# Fitting a helical minibinder to a GNAT acetyltransferase

The site on this bacterial GNAT family N-acetyltransferase posed a problem of mixed chemistry. Leucine and aromatic side chains lay beside charges of both signs and the exposed backbone of a glycine-rich loop. A binder covering such a surface has to shield the nonpolar parts while compensating the polar groups for the water they lose. The starting design was a helical minibinder of 91 residues.

Target sequence: MKIILENNANQKDTEVIKNGLKEYNKQFSDADNHEDLSVFLRDENNNVIGGLIGGTYWDWLHIDALWLSKEARHKGYGNQLLQKAENEAIKRGCNHAHLDTHDFQAVEFYKKNGYTICGQLDDLPKGYNRYLLKKDLQTE

Starting binder sequence: GPEEEAAADAFLASLDYDALTDSQKAFVDGLRRVKEDYRNGRLKEHAEMIANDLALGSENLPDDGPDSLDGRLNKAFDIYYDELLKPAIDQ

Predicted structure:
Amino acid sequence: MKIILENNANQKDTEVIKNGLKEYNKQFSDADNHEDLSVFLRDENNNVIGGLIGGTYWDWLHIDALWLSKEARHKGYGNQLLQKAENEAIKRGCNHAHLDTHDFQAVEFYKKNGYTICGQLDDLPKGYNRYLLKKDLQTE
Amino acid sequence: GPEEEAAADAFLASLDYDALTDSQKAFVDGLRRVKEDYRNGRLKEHAEMIANDLALGSENLPDDGPDSLDGRLNKAFDIYYDELLKPAIDQ
């Protein structure tokens, strides 16, 4: 038996580890119930000018990105996109939401929408903090 | 343009930071970070993150009057986006 650091590991070897974890996690797969969630802001020509992407899994909404183009900013659309995603998650049966963000200005946006910080990593990247945020979507 | 950027710089320099709301402080901090990273040659590596963060932060600036503090801050963001952030993102 030997333990070896390999900086440029091939994909075949890394897949052994990933597949091993996948086999262990099969006992939870039916409870996972992952489903993608997307909310788009479209202009009069049906072009996407903002949106939210994420998904629901188990009892949670996860938000992966929320973005607004220049023409969509400062008009309340960020709040509306977020509220629409949360309402869909509630309809799916979710009680909680979570996300990560890299800057405390976005943190203020989420805090005004009822999110709270539950974790922080400093200097990720240097000079910027990464925050884990959560929100209870329902009273249950 | 350069004249608009200089005007945005002067506006931000004129602010009484301690008189700002928490949302306004966070937004001003972000705008000042654009200039700092630009001067230090690091804007390219952070520009997309900063631009997205400020776009969300602008949702916390509800007064849309062009002469309001919120409106002037959002205008400064538009100028910095066009002159600094967008070029850095596109490179």
């Amino acid at each position: 038996m030997k333990i070896i650091l390999e900086n440029n590991a091939n994909q075949k070897d890394t897949e052994v580890i990933k597949n091993g974890l996948k086999e262990y996690n099969k006992q939870f797969s039916d409870a996972d119930n992952h489903e993608d969630l997307s909310v788009f802001l479209r202009d009069e020509n049906n072009n996407v000018i903002g949106g939210l992407i994420g998904g629901t899994y188990w009892d949670w909404l996860h938000i992966d990105a929320l973005w607004l183009s220049k023409e969509a900013r400062h008009k309340g659309y960020g709040n509306q996109l977020l509220q629409k995603a949360e309402n869909e998650a509630i309809k799916r049966g979710c009680n909680h939401a979570h996300l990560d963000t890299h800057d405390f200005q976005a943190v203020e946006f989420y805090k005004k929408n009822g999110y709270t910080i539950c974790g922080q990593l400093d200097d990720l990247p240097k000079g910027y903090n990464r925050y884990l945020l959560k929100k209870d979507l329902q009273t249950e | 343009g350069p004249e608009e950027e200089a005007a945005a710089d002067a506006f931000l320099a004129s602010l009484d930071y301690d008189a700002l709301t928490d949302s306004q402080k966070a937004f001003v901090d972000g705008l000042r970070r654009v200039k700092e990273d630009y001067r230090n040659g690091r804007l390219k590596e952070h520009a997309e993150m900063i631009a997205n963060d400020l776009a969300l932060g602008s949702e916390n600036l509800p007064d849309d009057g062009p002469d309001s503090l919120d409106g002037r801050l959002n205008k400064a963001f538009d100028i910095y986006y066009d002159e600094l952030l967008k070029p850095a993102i596109d490179q």

All structures and binding effects were computed with a model, and none was measured. Each mutant carried two mutations in the binder and was compared with the running best, initially the starting design.

## Helix 3 and its neighbors

The first mutant combined E59K and D82T. Binder E59, on helix 3, had hydrogen-bonded to the backbone of the target's glycine-rich loop region, from H74 to G78, while binder D82, on helix 4, had formed a salt bridge with target K70. With these mutations, predicted affinity fell sharply. The binder could no longer be placed with confidence, so no new contacts could be assigned. Backbone NH groups suit a carboxylate and were probably poor partners for lysine, although removing the salt bridge may also have contributed.

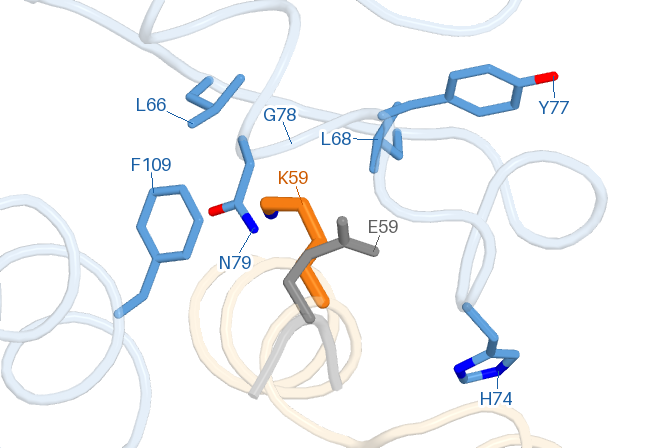
The E59K site, with the old side chain in gray, the new one in orange, and target residues including H74, Y77, G78 and F109 in blue. Throughout, dashed lines are the polar contacts of just the one model drawn; the description keeps to bonds found in a majority of the models.

Next came L56D and L61K. Binder L56, on helix 3, had rested against target L66 and F109, and binder L61, in the following loop, had bonded through its backbone to target H74. The main finding was a much weaker predicted interaction. No reliable arrangement of the complex emerged, plausibly because burying an aspartate between nonpolar side chains is costly.

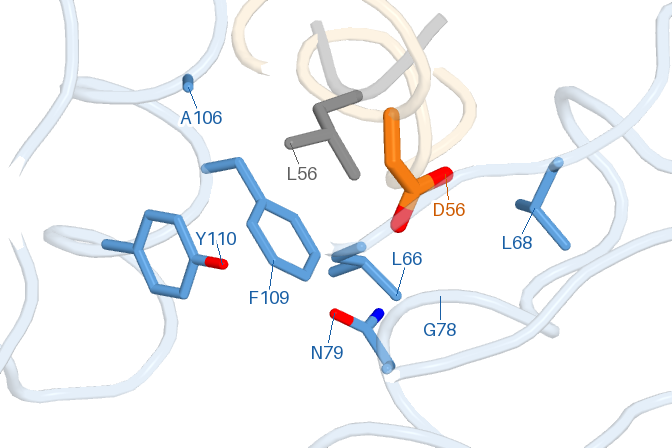
L56D beside target L66, L68, A106 and F109.

D53Q was paired with L56M, another replacement of the same leucine. Binder D53 had touched target D103 and Q105 and hydrogen-bonded to the backbone of target A106, leaving two negative charges close together. In silico, affinity declined relative to the running best. The binding geometry was uncertain, so any benefit from relieving the repulsion could not be separated from the cost of fitting two longer side chains.

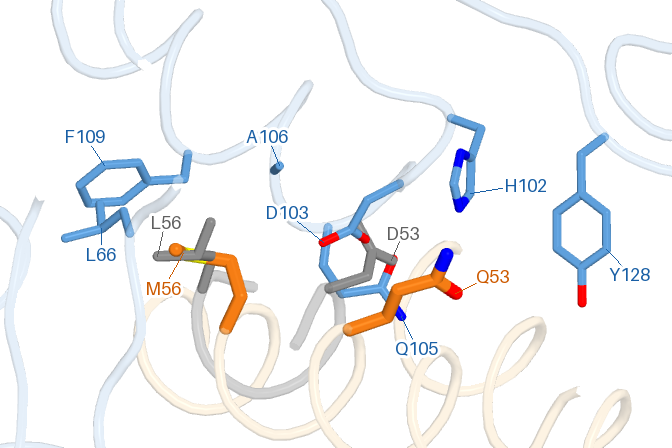
D53Q and L56M with target L66, D103, Q105 and F109.

A55L and F77M changed residues on helices 3 and 4 that had both lain against target R73. Once they were in the sequence, predicted affinity was about the same, and neither was kept. Both new side chains still met target R73, and binder L55 also reached target L68, but backbone hydrogen bonds from the binder to target H74 disappeared. Gains and losses may have canceled.

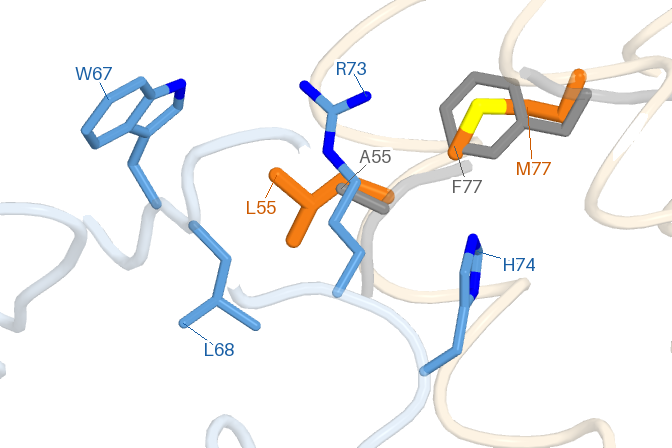
A55L and F77M near target W67, L68, R73 and H74.

S23E and D53K followed. Binder S23, on helix 2, had hydrogen-bonded to target K112, and binder D53 had sat next to target D103. What the pair did was greatly reduce modeled binding. The model found no convincing placement, even though each new charge was opposite to that of its target neighbor. One possible explanation was that lysine was too long for the space at position 53.

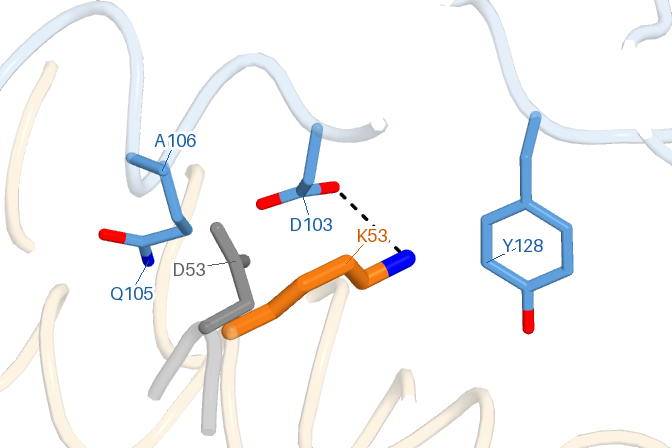
D53K among target D103, Q105, A106 and Y128.

## The target's Q105 patch and the flanking helices

The next mutant carried A26I and D53A. Binder A26, on helix 2, had contacted target F104 and Q105, adjoining the surface covered by binder D53. With this pair, predicted affinity increased, and the mutant became the running best. Binder I26 kept the old contacts and extended to target E108, A53 stayed against target D103, and binder L54 came to rest on target Q105. Isoleucine probably buried more surface, while alanine removed a repulsive charge without the bulk of glutamine or lysine. Neither mutation could be credited alone.

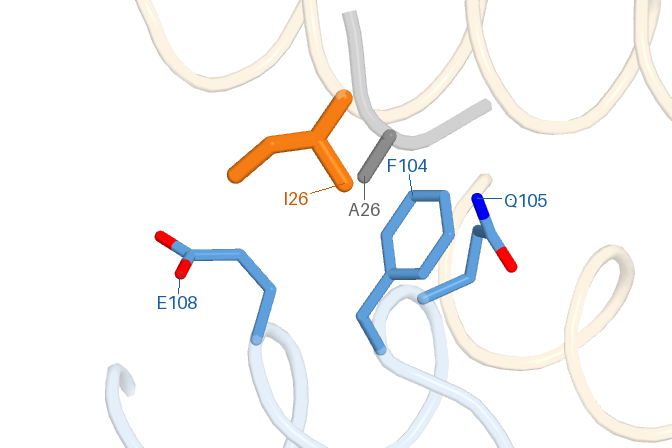
A26I facing target F104, Q105 and E108.

On this background came M49Y and D82W. Binder M49, on helix 3, had nestled among target H102, P125 and Y128, and binder D82 had paired with target K70. The point to note was that the predicted interaction weakened severely. With no dependable structure, the cause remained open: tyrosine may have crowded a space suited to flexible methionine, and tryptophan could not preserve the salt bridge.

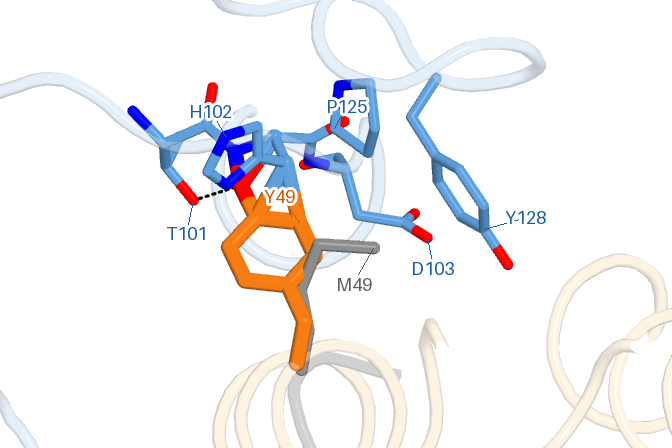
M49Y with target H102, D103, P125 and Y128.

D29Y and D37Q removed two acids from helix 2. Binder D29 had only grazed target Q105, whereas binder D37 had hydrogen-bonded to target Y128. Computed affinity dropped below that of the running best. The new tyrosine found no lasting partner, and the glutamine merely brushed target Y128. The lost hydrogen bond was the likelier cause, since a carboxylate is a strong acceptor for a tyrosine hydroxyl.

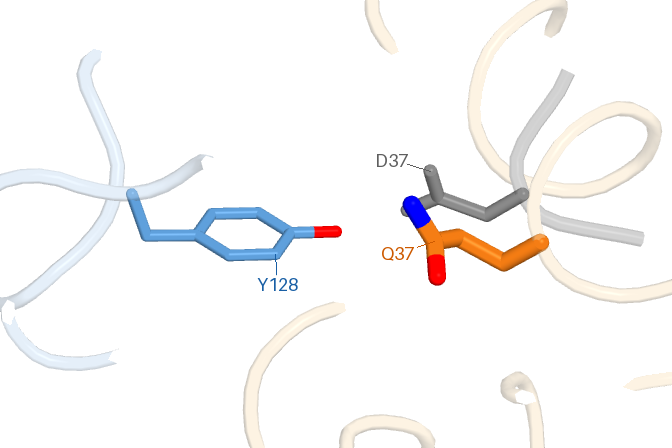
D37Q next to target Y128.

On helix 4, N74S and F77Y were tested together. Binder N74 had leaned on target H74, and binder F77 on both target R73 and H74. Once these mutations were present, expected affinity was lower. Serine still touched the histidine, but tyrosine retained only the arginine, and binder D78 lost a hydrogen bond to target H74. The pair appeared to loosen the fit around that histidine.

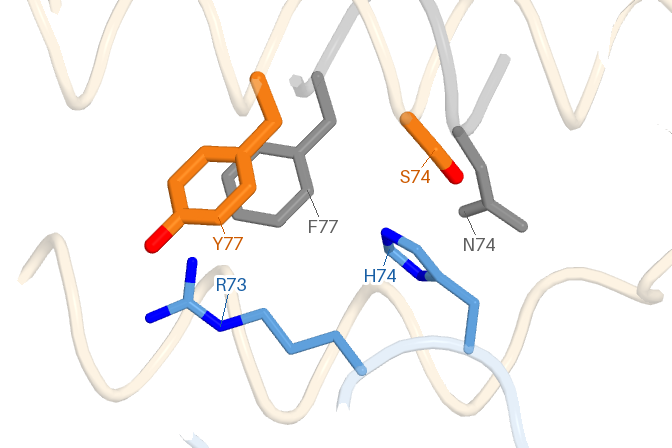
N74S and F77Y beside target R73 and H74.

## The target's glycine-rich loop and Y128 loop

E59D shortened the binder glutamate that had bonded to the target's loop backbone, and D78K reversed the charge of a binder residue that had hydrogen-bonded to target H74. In this case, predicted affinity decreased steeply. The complex could not be modeled reliably. Aspartate may have been too short to reach the loop, although the new lysine, near target K70 and R73, could also have been responsible.

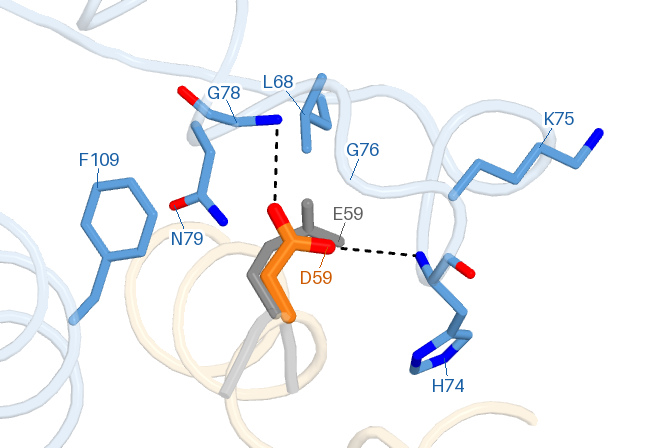
E59D with target H74, K75, G76, G78 and N79.

D37Y and E59Q replaced the binder acids that had engaged target Y128 and the glycine-rich loop, respectively. The essential result was a far weaker modeled interaction. Again the binder had no well-defined position. Glutamine has the length of glutamate without its charge, which suggested that charge mattered at position 59, though the accompanying mutation prevented a clean test.

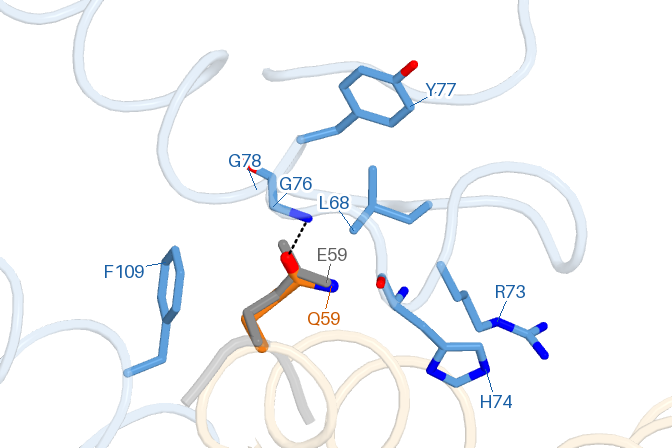
E59Q near target H74, G76, Y77, G78 and F109.

H46F and G57A both lay on helix 3. Binder H46 had contacted target P125 and Y128, and binder G57 had scarcely reached target Q105. In silico, affinity improved over the running best, and both mutations were carried forward. Phenylalanine kept the histidine's partners, and alanine settled against target Q105. Binder R42 and E59 gained hydrogen bonds to the backbone of target K126 and N79, respectively, while some contacts lapsed, including that of binder S23 with target K112. A less polar ring probably suited the proline and tyrosine, and alanine may have steadied the helix as well as adding contact.

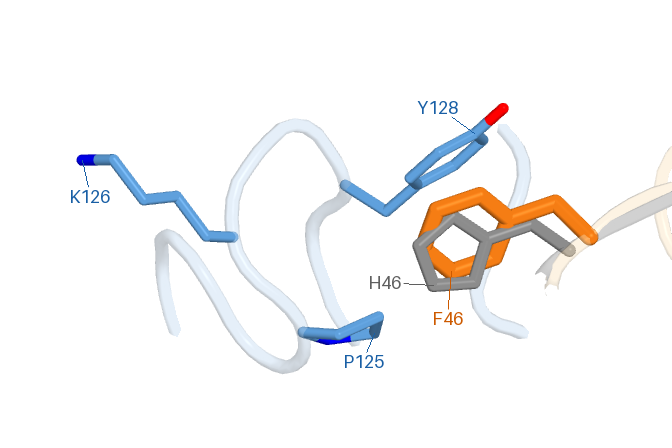
H46F against target P125, K126 and Y128.

F46L and F77I then exchanged two aromatic rings for aliphatic side chains. Binder F46 had covered target P125 and Y128, and binder F77 target R73 and H74. With both mutations in place, predicted affinity was lower. Leucine held the same partners, but isoleucine made only glancing contact, and binder E59 lost its hydrogen bonds to target N79. The short, branched isoleucine seemed to lack the reach of phenylalanine, or of the methionine tried earlier.

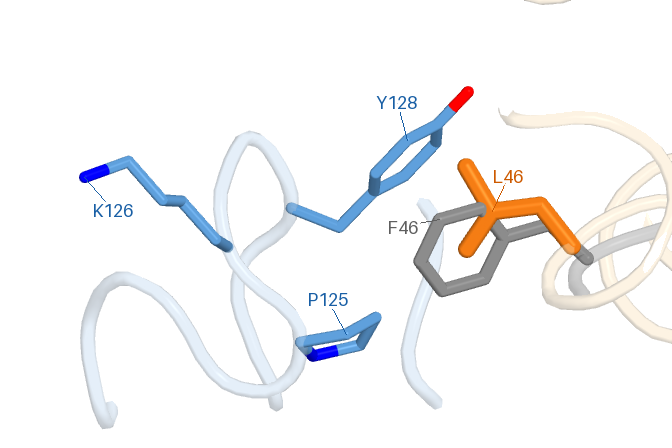
F46L with target P125, K126 and Y128.

## Helix 3 over target Q105 and F109

L54A and L56Q replaced two binder leucines, the first of which had hardly touched target Q105, while the second had sat against target L66 and F109. Their effect was to reduce predicted binding greatly. Alanine remained peripheral, and glutamine kept contact with target F109 and formed a hydrogen bond to the backbone of target L66. That bond probably failed to repay the lost nonpolar packing, in keeping with the aspartate mutant at position 56.

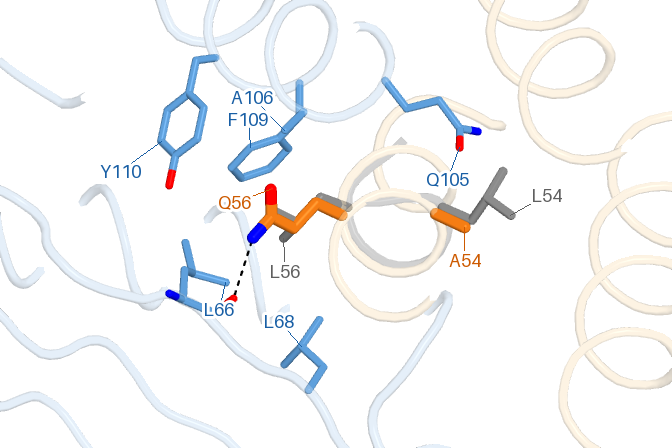
L54A and L56Q among target L66, L68, Q105 and F109.

L54M and A57K altered the binder residues facing target Q105, which the leucine had skimmed and the alanine had contacted directly. With these mutations, expected affinity fell a long way. No trustworthy geometry was obtained. Lysine may have been too large for a position that had accommodated glycine and alanine, and it could have brought positive charge near target K112.

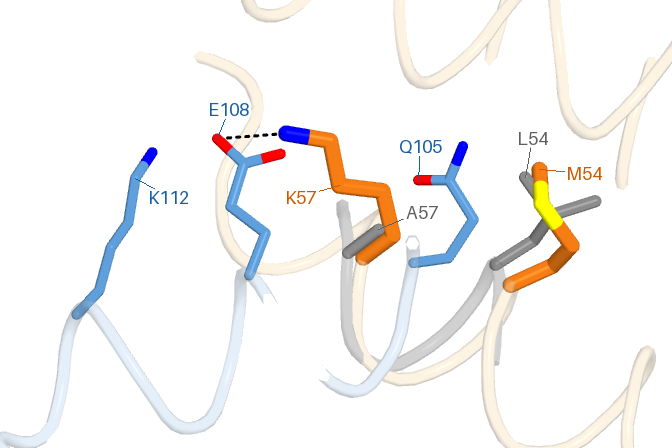
L54M and A57K near target Q105, E108 and K112.

E59N and N60H lay at the end of helix 3. In the running best, binder E59 had bonded to the backbone of target G76, G78 and N79, while binder N60 had bonded to the backbone of target E108 and touched K112. The notable outcome was a weaker predicted interaction. Of those hydrogen bonds, only the one to target G76 survived, and the new histidine lay against target F109 and K112. Short, neutral asparagine apparently could not engage the loop as fully as glutamate.

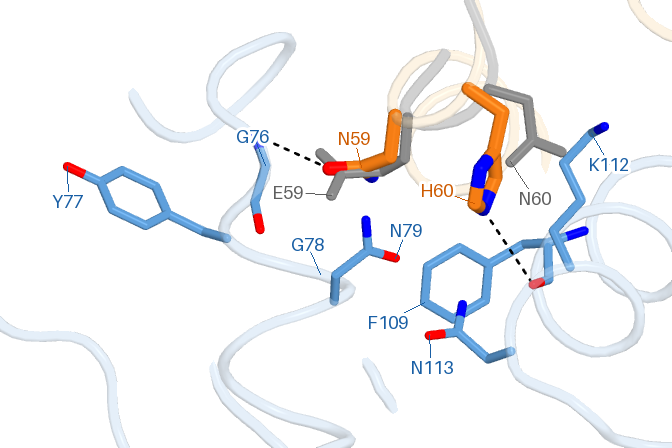
E59N and N60H with target G76, G78, N79, F109 and K112.

L56M returned, now with D78T. Binder L56 had fitted against target L66 and F109, and binder D78 had hydrogen-bonded to target H74. In silico, affinity declined far below that of the running best. Methionine kept both partners and added target L68, but threonine only brushed target K70, and binder S58 also lost its hydrogen bond to target H74. The longer methionine may have displaced helix 3, or the lost bonds to the histidine may have dominated.

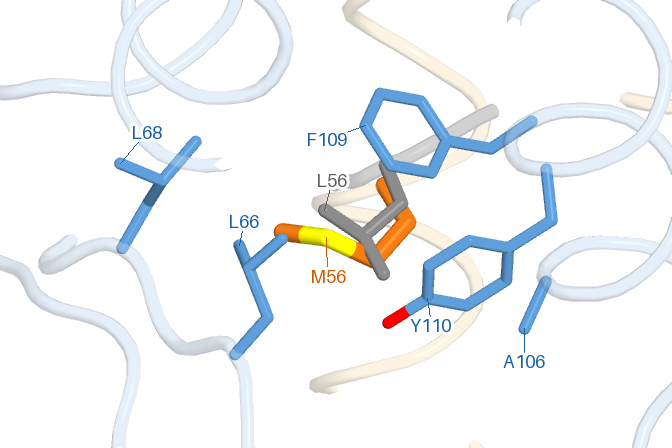
L56M beside target L66, L68, A106 and F109.

## The polar rim

A51S and N74K came next. Binder A51, on helix 3, had made no consistent contact, and binder N74 had rested on target H74. Once both were in the sequence, predicted affinity was higher, and this mutant became the running best. Serine just reached target R73, lysine still lay against the histidine, and binder E59 gained contact with target G78. These small differences did not clearly explain the improvement.

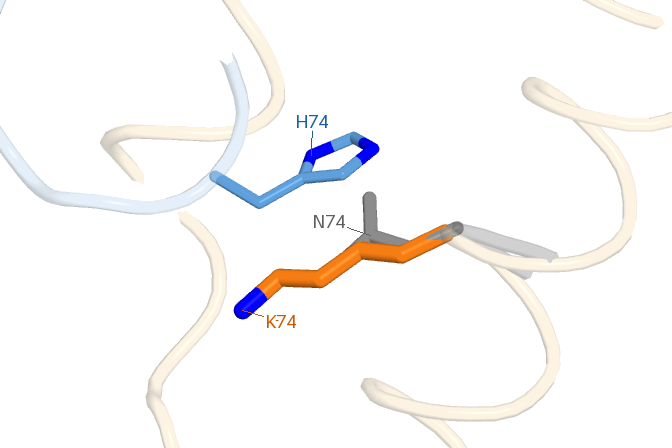
Binder mutation N74K beside target H74.

R33D was combined with D78T. Binder R33, on helix 2, had hydrogen-bonded to the backbone of target G127 and lain along target Y128, while binder D78 had bonded to target H74. What these mutations did was reduce modeled binding, and they were not kept. Aspartate only grazed target Q105 and Y128, and threonine did the same at target K70 and H74. Both were probably unsuited to the original hydrogen bonds, since aspartate cannot donate to a backbone carbonyl and threonine has less reach than the acid it replaced.

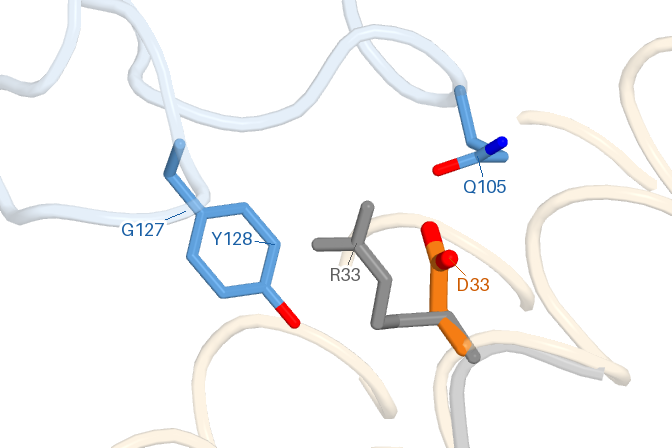
R33D with target Q105, G127 and Y128.

## The interface as a whole

The best design overall carried A26I, H46F, A51S, D53A, G57A and N74K. Its predicted binding was far better than that of the starting design, and its interface was modeled with confidence.

Final binder sequence: GPEEEAAADAFLASLDYDALTDSQKIFVDGLRRVKEDYRNGRLKEFAEMISNALALASENLPDDGPDSLDGRLKKAFDIYYDELLKPAIDQ

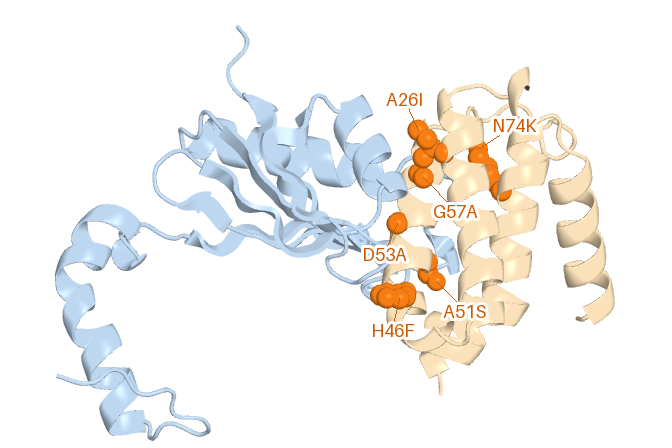
The whole final complex, with the target in pale blue, the binder in pale orange, and side chains that differ from the start as orange spheres.

Because mutations came in pairs, preferences at single positions remained inferences. Most consistently, the predictions favored two anchors on binder helix 3: glutamate at 59, with the length and charge to engage the target's glycine-rich loop, and leucine at 56, against target L66 and F109. Nearby they favored alanines at binder positions 53 and 57 and a larger nonpolar residue, isoleucine, at 26.

Around target Y128, the preferred binder residues were an aromatic F46, a flexible M49, and the hydrogen-bonding R33 and D37. Facing target K70, R73 and H74, the predictions favored binder K74 and F77 for packing and the acids D78 and D82 for polar contacts. They disfavored shortening, neutralizing or reversing the charged side chain at binder position 59, placing a polar residue or methionine at 56, putting long side chains at 53 or 57, and giving up hydrogen bonds or the salt bridge at the rim.